# Designing a nanobody against a YdeI/OmpD-associated family protein

The target is a YdeI/OmpD-associated family protein from Actinomycetes, possibly a single domain of it.

Target sequence: VAVARESGMWTLMDDVEDCVVPDDLAAAFDRFPGARDHWESWSASAQKLILTWIVLAKRPETRATRVTTTAEKAARGEKSQ

Starting nanobody, numbered sequentially along the chain: QVQLAESGGGLVQPGGSLRLSCSASGGSFSPLSMGWYRQAPGKQRELVASIFGFDESITNYADSVKGRFTISRDNVEKRVYLEMNNLKPEDTAVYYCNAINVAGDYWGQGTQVTVSS

The predicted pose of the binder on its target:
């Protein structure tokens, strides 16, 4: 992994720090009723942790799974189960 | 209200081992992340190890402890553990349990680990 070449990763981490919801996660919230409202109620720390998890996925399939899982769990209000 | 409690600290000789435990209480507790930080006298608190996962356990370790420390989690008992092997004097610190859930960050009171010949 060319982390030093990943200056774009540092920009992505700035978006995470500001809790910017990426387009794919926003679309996923639309597919799971209630997810966006729950997500918006979560602490900034929780949002940042999950956004970091999503951003650090190396493969598109892994990212898609993390995005879908996030929206599904937010809609149900469930954590770590 | 989530409360975290550490145990397992103590005095150990260099090269020795300790296992720290952290338990969570205070109703339904479903953390996104649990981990261990440490603070030595005169130094800033630093991440030692963390574990994150809805459906997978992603671990992260400080470079100084890789290969010597192992974090693990028991979701049934609501505990996180830090197995510390091959301890060195520079591992001497207060070790704090940390958890993050949707409501915020939580910290334990800390447990002292002293590695001294």
């Amino acid at each position: 992994v060319a982390v030093a070449r990943e200056s774009g990763m540092w920009t992505l981490m700035d978006d995470v720090e500001d809790c910017v919801v990426p387009d794919d996660l926003a679309a996923a919230f639309d597919r799971f009723p209630g997810a966006r409202d729950h997500w918006e109620s979560w602490s900034a720390s929780a949002q940042k942790l999950i956004l970091t998890w999503i951003v650090l996925a190396k493969r598109p399939e892994t990212r898609a799974t993390r995005v879908t899982t996030t929206a599904e769990k937010a809609a149900r209000g469930e954590k770590s189960q | 209200q989530v409360q975290l409690a550490e145990s397992g600290g103590g005095l150990v000789q260099p090269g020795g081992s300790l296992r720290l435990s952290c338990s969570a209480s205070g109703g339904s507790f479903s953390p996104l992340s649990m981990g261990w930080y440490r603070q030595a006298p005169g130094k800033q608190r630093e991440l030692v190890a963390s574990i994150f996962g809805f459906d997978e356990s992603i671990t992260n370790y400080a470079d100084s402890v890789k290969g010597r420390f192992t974090i693990s989690r028991d979701n049934v008992e609501k505990r996180v553990y830090l197995e510390m092997n091959n301890l060195k004097p520079e591992d001497t610190a207060v070790y704090y349990c940390n958890a993050i859930n949707v409501a915020g960050d939580y910290w334990g009171q800390g447990t002292q680990v002293t590695v001294s010949s």

Every structure and binding outcome here comes from computer prediction, and none has been measured.

## 1. F54->R/V102->D

Problem: If the starting binder acquires F54->R/V102->D, which way does predicted binding move?

Solution: Sharply downward. The binder's F54, in CDR2, packs against target I50, W53, T69 and K73, while its V102, in CDR3, touches target W42. The variant has no reliable pose. Putting charges into two largely nonpolar contacts probably explains the loss.

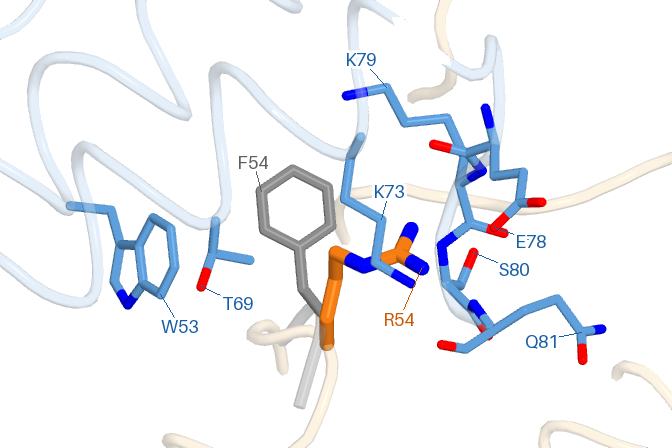
F54->R near target W53, T69 and K73, overlaid on the earlier pose, with the old side chain gray, the new one orange and target residues blue. Dashes in these pictures mark polar contacts in a single prediction; the text follows the consensus of the predictions, so the two can differ.

## 2. P31->Q/I100->M

Problem: Does P31->Q/I100->M damage binding?

Solution: It does; predicted binding suffers. The binder's P31, in CDR1, makes no steady contact, but its I100, in CDR3, rests on target S45 and L49. The variant's placement is uncertain. Flexible methionine may fit less snugly than branched isoleucine, though losing proline could also matter.

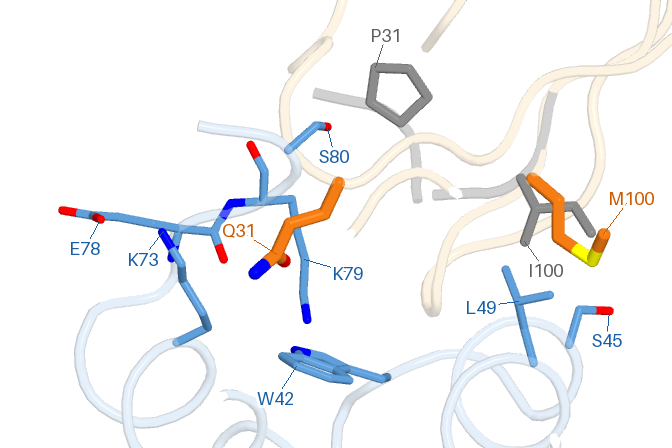
P31->Q/I100->M overlaid on the earlier pose, with target S45, L49 and K79.

## 3. S33->F/F54->L

Problem: If we make S33->F/F54->L, do we lose affinity?

Solution: Yes, predicted affinity falls. The binder's small S33, in CDR1, lies against target L49, where phenylalanine may be too bulky. Leucine keeps position 54 hydrophobic but gives up the broad ring. With no dependable pose, both remain suspects.

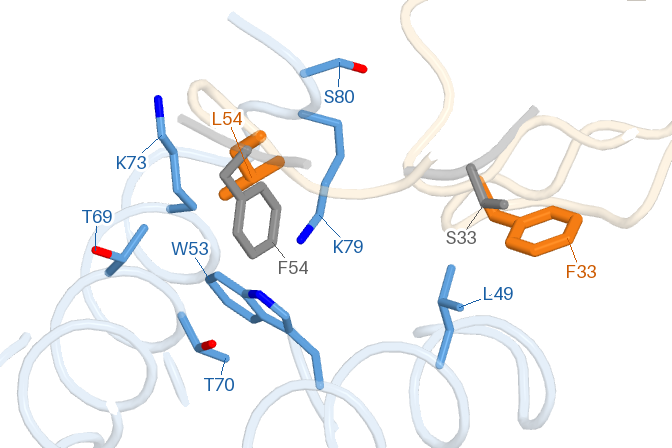
S33->F/F54->L overlaid on the earlier pose, with target L49, W53 and K73.

## 4. S30->D/G104->Y

Problem: Would swapping the working design for the S30->D/G104->Y variant improve our hit?

Solution: No, the prediction is a setback. The binder's S30, in CDR1, has no steady partner, and its G104, in CDR3, only grazes target S43. Those contacts do not explain why the variant lacks a clear binding position. Perhaps the loop needs glycine's flexibility.

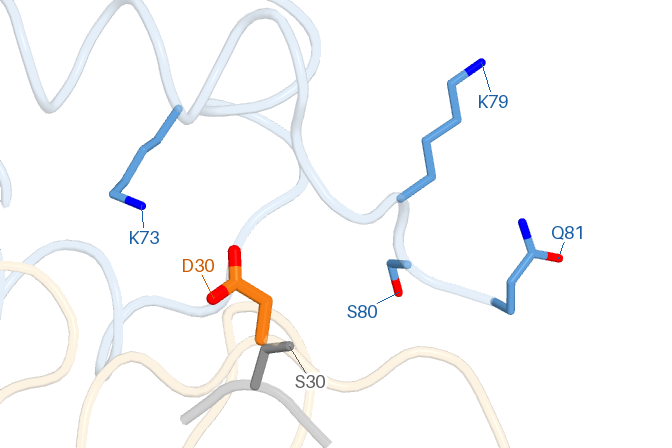
S30->D with target K73, K79 and S80.

## 5. P31->A/I100->G

Problem: Does the P31->A/I100->G variant bind less or more avidly than the working design?

Solution: Much less avidly, the model predicts, and it cannot place the variant with confidence. Glycine removes the binder side chain that covers target S45 and L49, and may loosen CDR3. That seems a likelier cause than changing P31, which has no regular contact to lose.

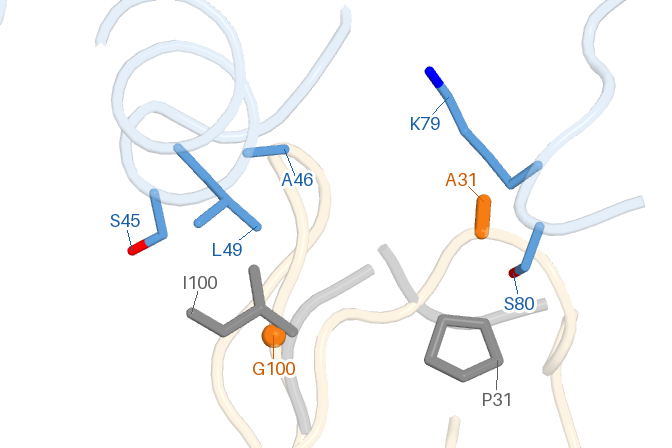
P31->A/I100->G overlaid on the earlier pose, with target S45, A46 and L49.

## 6. F54->Q/I58->Y

Problem: Suppose the working design takes on F54->Q/I58->Y. Where does binding go?

Solution: Downward, most likely. The binder's F54 and I58, both in CDR2, pack on target W53, and the variant finds no convincing pose. Polar glutamine is probably a poor substitute for a ring, and the larger tyrosine does not rescue it.

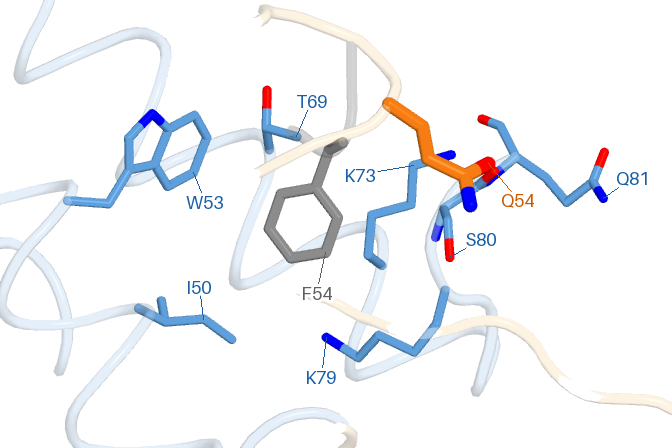
F54->Q overlaid on the earlier pose, with target I50, W53 and K73.

## 7. S33->Y/F52->E

Problem: Assess whether S33->Y/F52->E harms binding.

Solution: It does; predicted binding suffers badly. The binder's F52, in CDR2, covers target L49 and W53, with S33 also touching L49. No trustworthy pose remains. Glutamate would bring a charge to this oily patch, while tyrosine may crowd it.

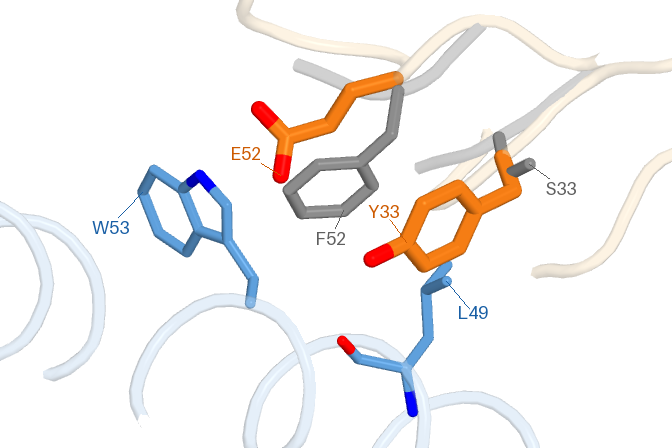
S33->Y/F52->E overlaid on the earlier pose, with target L49 and W53.

## 8. L32->T/I100->G

Problem: Does making L32->T/I100->G cost us affinity?

Solution: Yes, predicted affinity falls steeply. The binder's L32, in CDR1, meets target A46, L49 and I50, and its I100 also covers L49. Shrinking both presumably strips nonpolar packing from this helix, and the variant's position becomes doubtful.

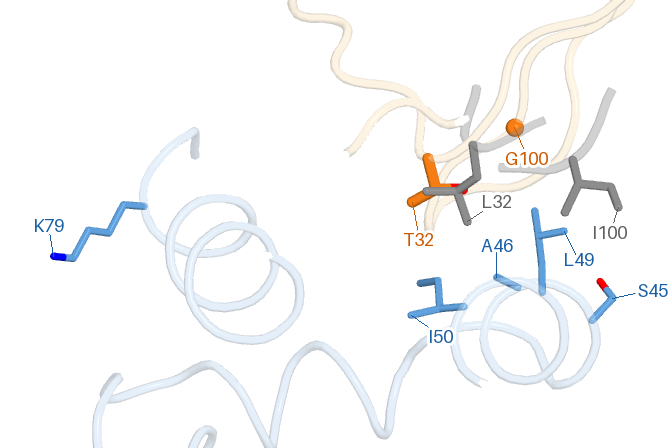
L32->T/I100->G with target S45, A46, L49 and I50.

## 9. P31->I/V102->A

Problem: Would trading the working design for P31->I/V102->A give us a better hit?

Solution: Yes, a predicted improvement. The binder's A102 still packs on target W42 and keeps the backbone-to-backbone hydrogen bond with S43, although a second bond to S43 goes. I31, like the proline, has no steady contact.

The gains appear elsewhere: binder S28 pairs with the backbone of target S80, binder S30 hydrogen-bonds to target E78, and binder F52 reaches target T52. Replacing proline may let CDR1 settle differently, but neither mutation is tested alone. Both enter the working design.

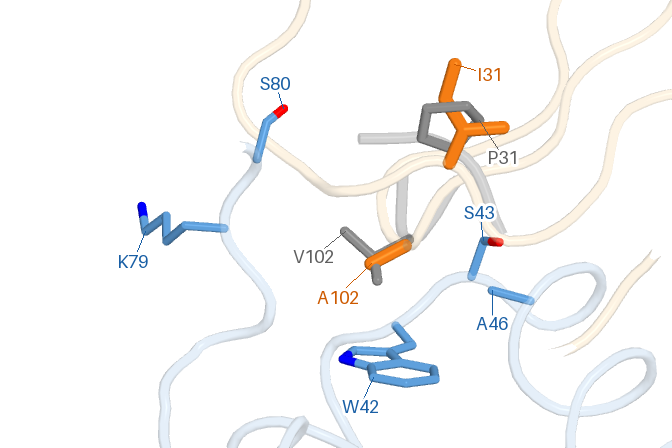
P31->I/V102->A with target W42, S43, K79 and S80.

## 10. D55->F/N101->D

Problem: Is the D55->F/N101->D variant a less or more avid binder than the working design?

Solution: Far less avid, by prediction. The binder's D55, in CDR2, forms a salt bridge with target K73, and its N101, in CDR3, brushes target S43 and A46. The variant has no reliable pose. It removes a charge pair and adds a charge at the interface's edge, and this step cannot separate the two.

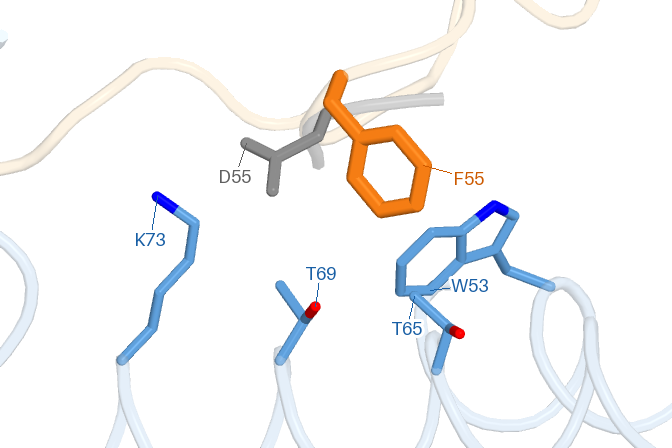
D55->F with target W53, T69 and K73.

## 11. G53->L/D55->F

Problem: If the working design acquires G53->L/D55->F, which direction does binding take?

Solution: Strongly upward, according to the prediction. The binder's F55 gives up the salt bridge to pack on target W53 and T69. Its G53 only skims target W53, and L53 has no steady contact. Binder L32 moves from target I50 to E78, and the backbones of F54 and A102 gain hydrogen bonds to target K73 and S43. The S30 bond to target E78 and the F52 contact with target T52 disappear.

Since step 10 also contains D55->F, its partner matters: N101->D may be harmful, or L53 may shape CDR2 so that the new ring fits. Both of this step's mutations are carried forward.

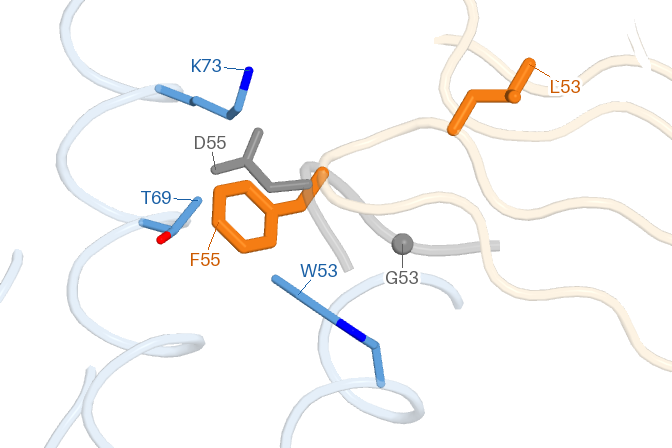
G53->L/D55->F with target W53, T69 and K73.

## 12. F52->Y/F54->Y

Problem: Judge whether F52->Y/F54->Y damages binding.

Solution: It does, severely, in the model. The binder's F54 now contacts target I50, W53, T70, K73 and E78. Y54 keeps only K73 and E78 and loses the backbone hydrogen bond, whereas Y52 retains L49 and W53. Binder F55 picks up target I50 and K73, but L32 leaves E78. The added hydroxyl at 54 probably fits poorly between the target's helices.

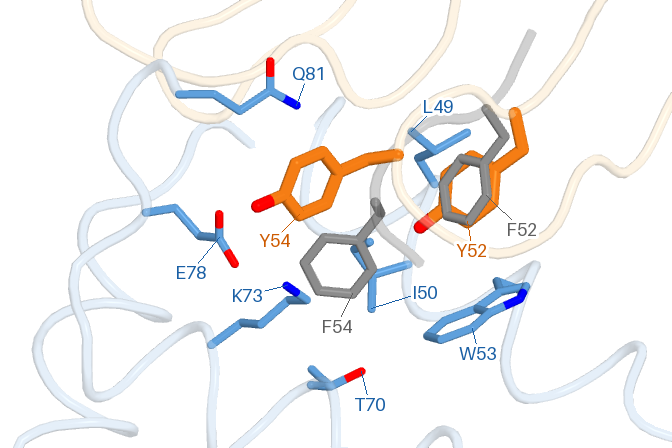
F52->Y/F54->Y with target L49, I50, W53, K73 and E78.

## 13. F52->I/F54->Y

Problem: If we introduce F52->I/F54->Y, do we give up affinity?

Solution: Yes, a great deal of predicted affinity. The binder's I52 still touches target L49 and W53. Y54 again loses I50, W53, T70 and the hydrogen bond, lying against W42, K73 and E78 instead. New contacts from binder I58, G104 and D105 do not compensate. The repeated displacement points toward tyrosine at 54, although position 52 changes both times.

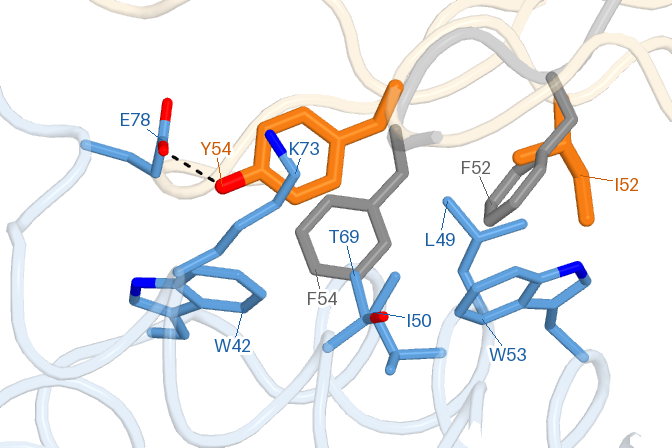
F52->I/F54->Y with target W42, L49, W53, K73 and E78.

## 14. F55->S/A102->F

Problem: Would switching to the F55->S/A102->F variant improve our hit?

Solution: No, we expect a major setback. The binder's S55 touches target W53 but no longer T69. F102 keeps its contacts with target W42 and S43 and adds E78. Meanwhile binder S30 loses a backbone hydrogen bond with E78, L32 leaves that same residue, and S33 leaves target L49. The ring at 102 may displace CDR1, while serine covers less surface at 55.

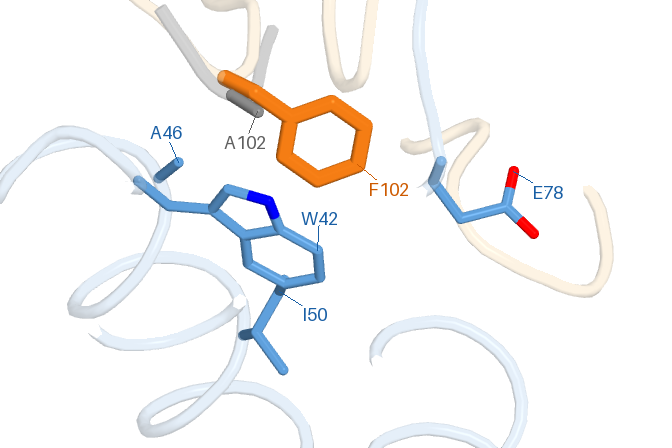
A102->F with target W42, A46, I50 and E78.

## 15. I100->V/D105->N

Problem: Does the I100->V/D105->N variant hold the target less or more avidly than the working design?

Solution: Less avidly, the computation suggests. The binder's V100 keeps isoleucine's contacts with target S45, A46 and L49. Its D105, in CDR3, hydrogen-bonds to S45, whereas N105 hardly reaches it, and L32 also slips off target E78. A carboxylate is probably the better acceptor here, though valine's smaller size may contribute.

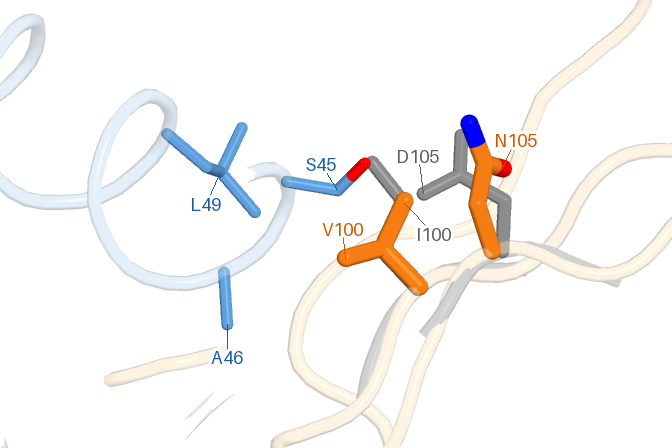
I100->V/D105->N with target S45, A46 and L49.

## 16. L32->I/F54->G

Problem: Imagine the working design with L32->I/F54->G. Which way does binding shift?

Solution: Far downward, most likely. The binder's L32 packs on target A46 and E78, and isoleucine branches differently. Glycine deletes the whole F54 ring that spans target I50, W53 and K73. That deletion seems the larger insult, but the variant's pose is too uncertain to tell.

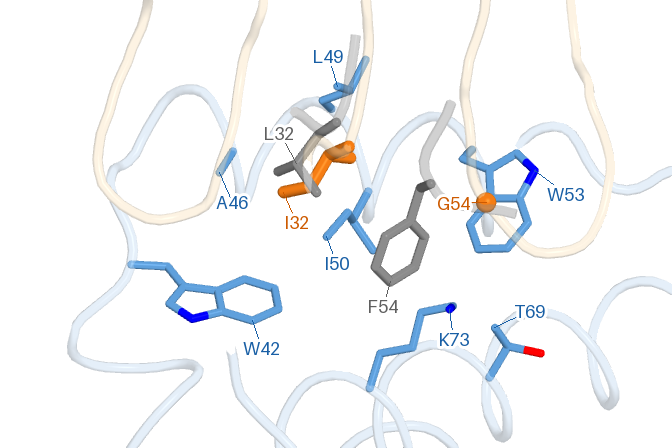
L32->I/F54->G with target A46, I50, W53 and K73.

## 17. F52->I/F54->M

Problem: Decide whether F52->I/F54->M hurts binding.

Solution: It does; predicted binding drops heavily. The binder's I52 keeps target W53 but loses L49. M54 retains only I50 and K73, without the backbone hydrogen bond. Binder F55 gains target K73 and I58 gains W53, while L32 loses E78. Hydrophobicity alone appears insufficient, and the rings' flat shape probably matters.

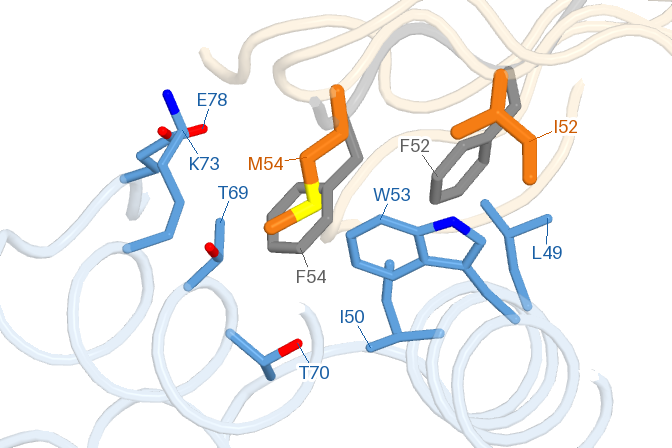
F52->I/F54->M with target L49, I50, W53 and K73.

## What the target asks of a binder

The best design is the one from step 11, carrying P31->I/G53->L/D55->F/V102->A. It has a confidently modelled interface and is predicted to bind far better than the start.

Final sequence: QVQLAESGGGLVQPGGSLRLSCSASGGSFSILSMGWYRQAPGKQRELVASIFLFFESITNYADSVKGRFTISRDNVEKRVYLEMNNLKPEDTAVYYCNAINAAGDYWGQGTQVTVSS

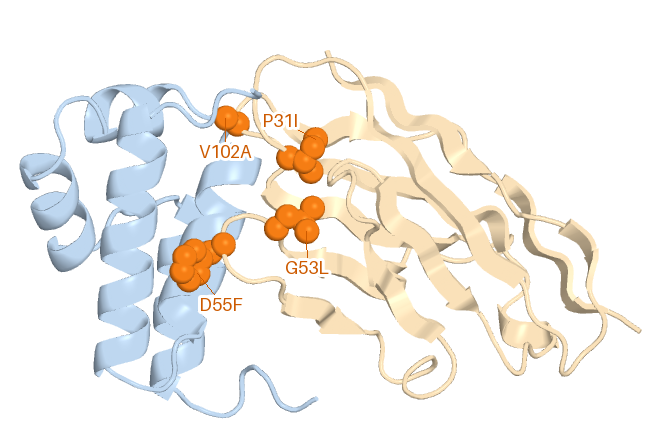
The final complex, with the target pale blue, the binder pale orange and the side chains that differ from the start as orange spheres.

Mutations come in pairs throughout, so preferences at single positions are inferences. The predictions favor three phenylalanines in CDR2 around target W53. Binder F52 also covers target L49, F55 reaches T69, and F54 spans I50, T70, K73 and E78. Every variant that replaces F54 fares worse, even with tyrosine.

In CDR3, they favor isoleucine at 100 against target S45, A46 and L49, a small residue at 102 beside W42 with its backbone bonded to S43, and aspartate at 105 to bond with S45. In CDR1, they favor leucine at 32 against target A46 and E78, a small serine at 33 against L49, and residues 28 to 30 hydrogen-bonding along the target's E78 to S80 loop. I31 and L53 make no steady contact and may help through loop shape.

The predictions argue against charges on the nonpolar patch, glycine in place of packing side chains, and bulky rings at binder positions 33 and 102.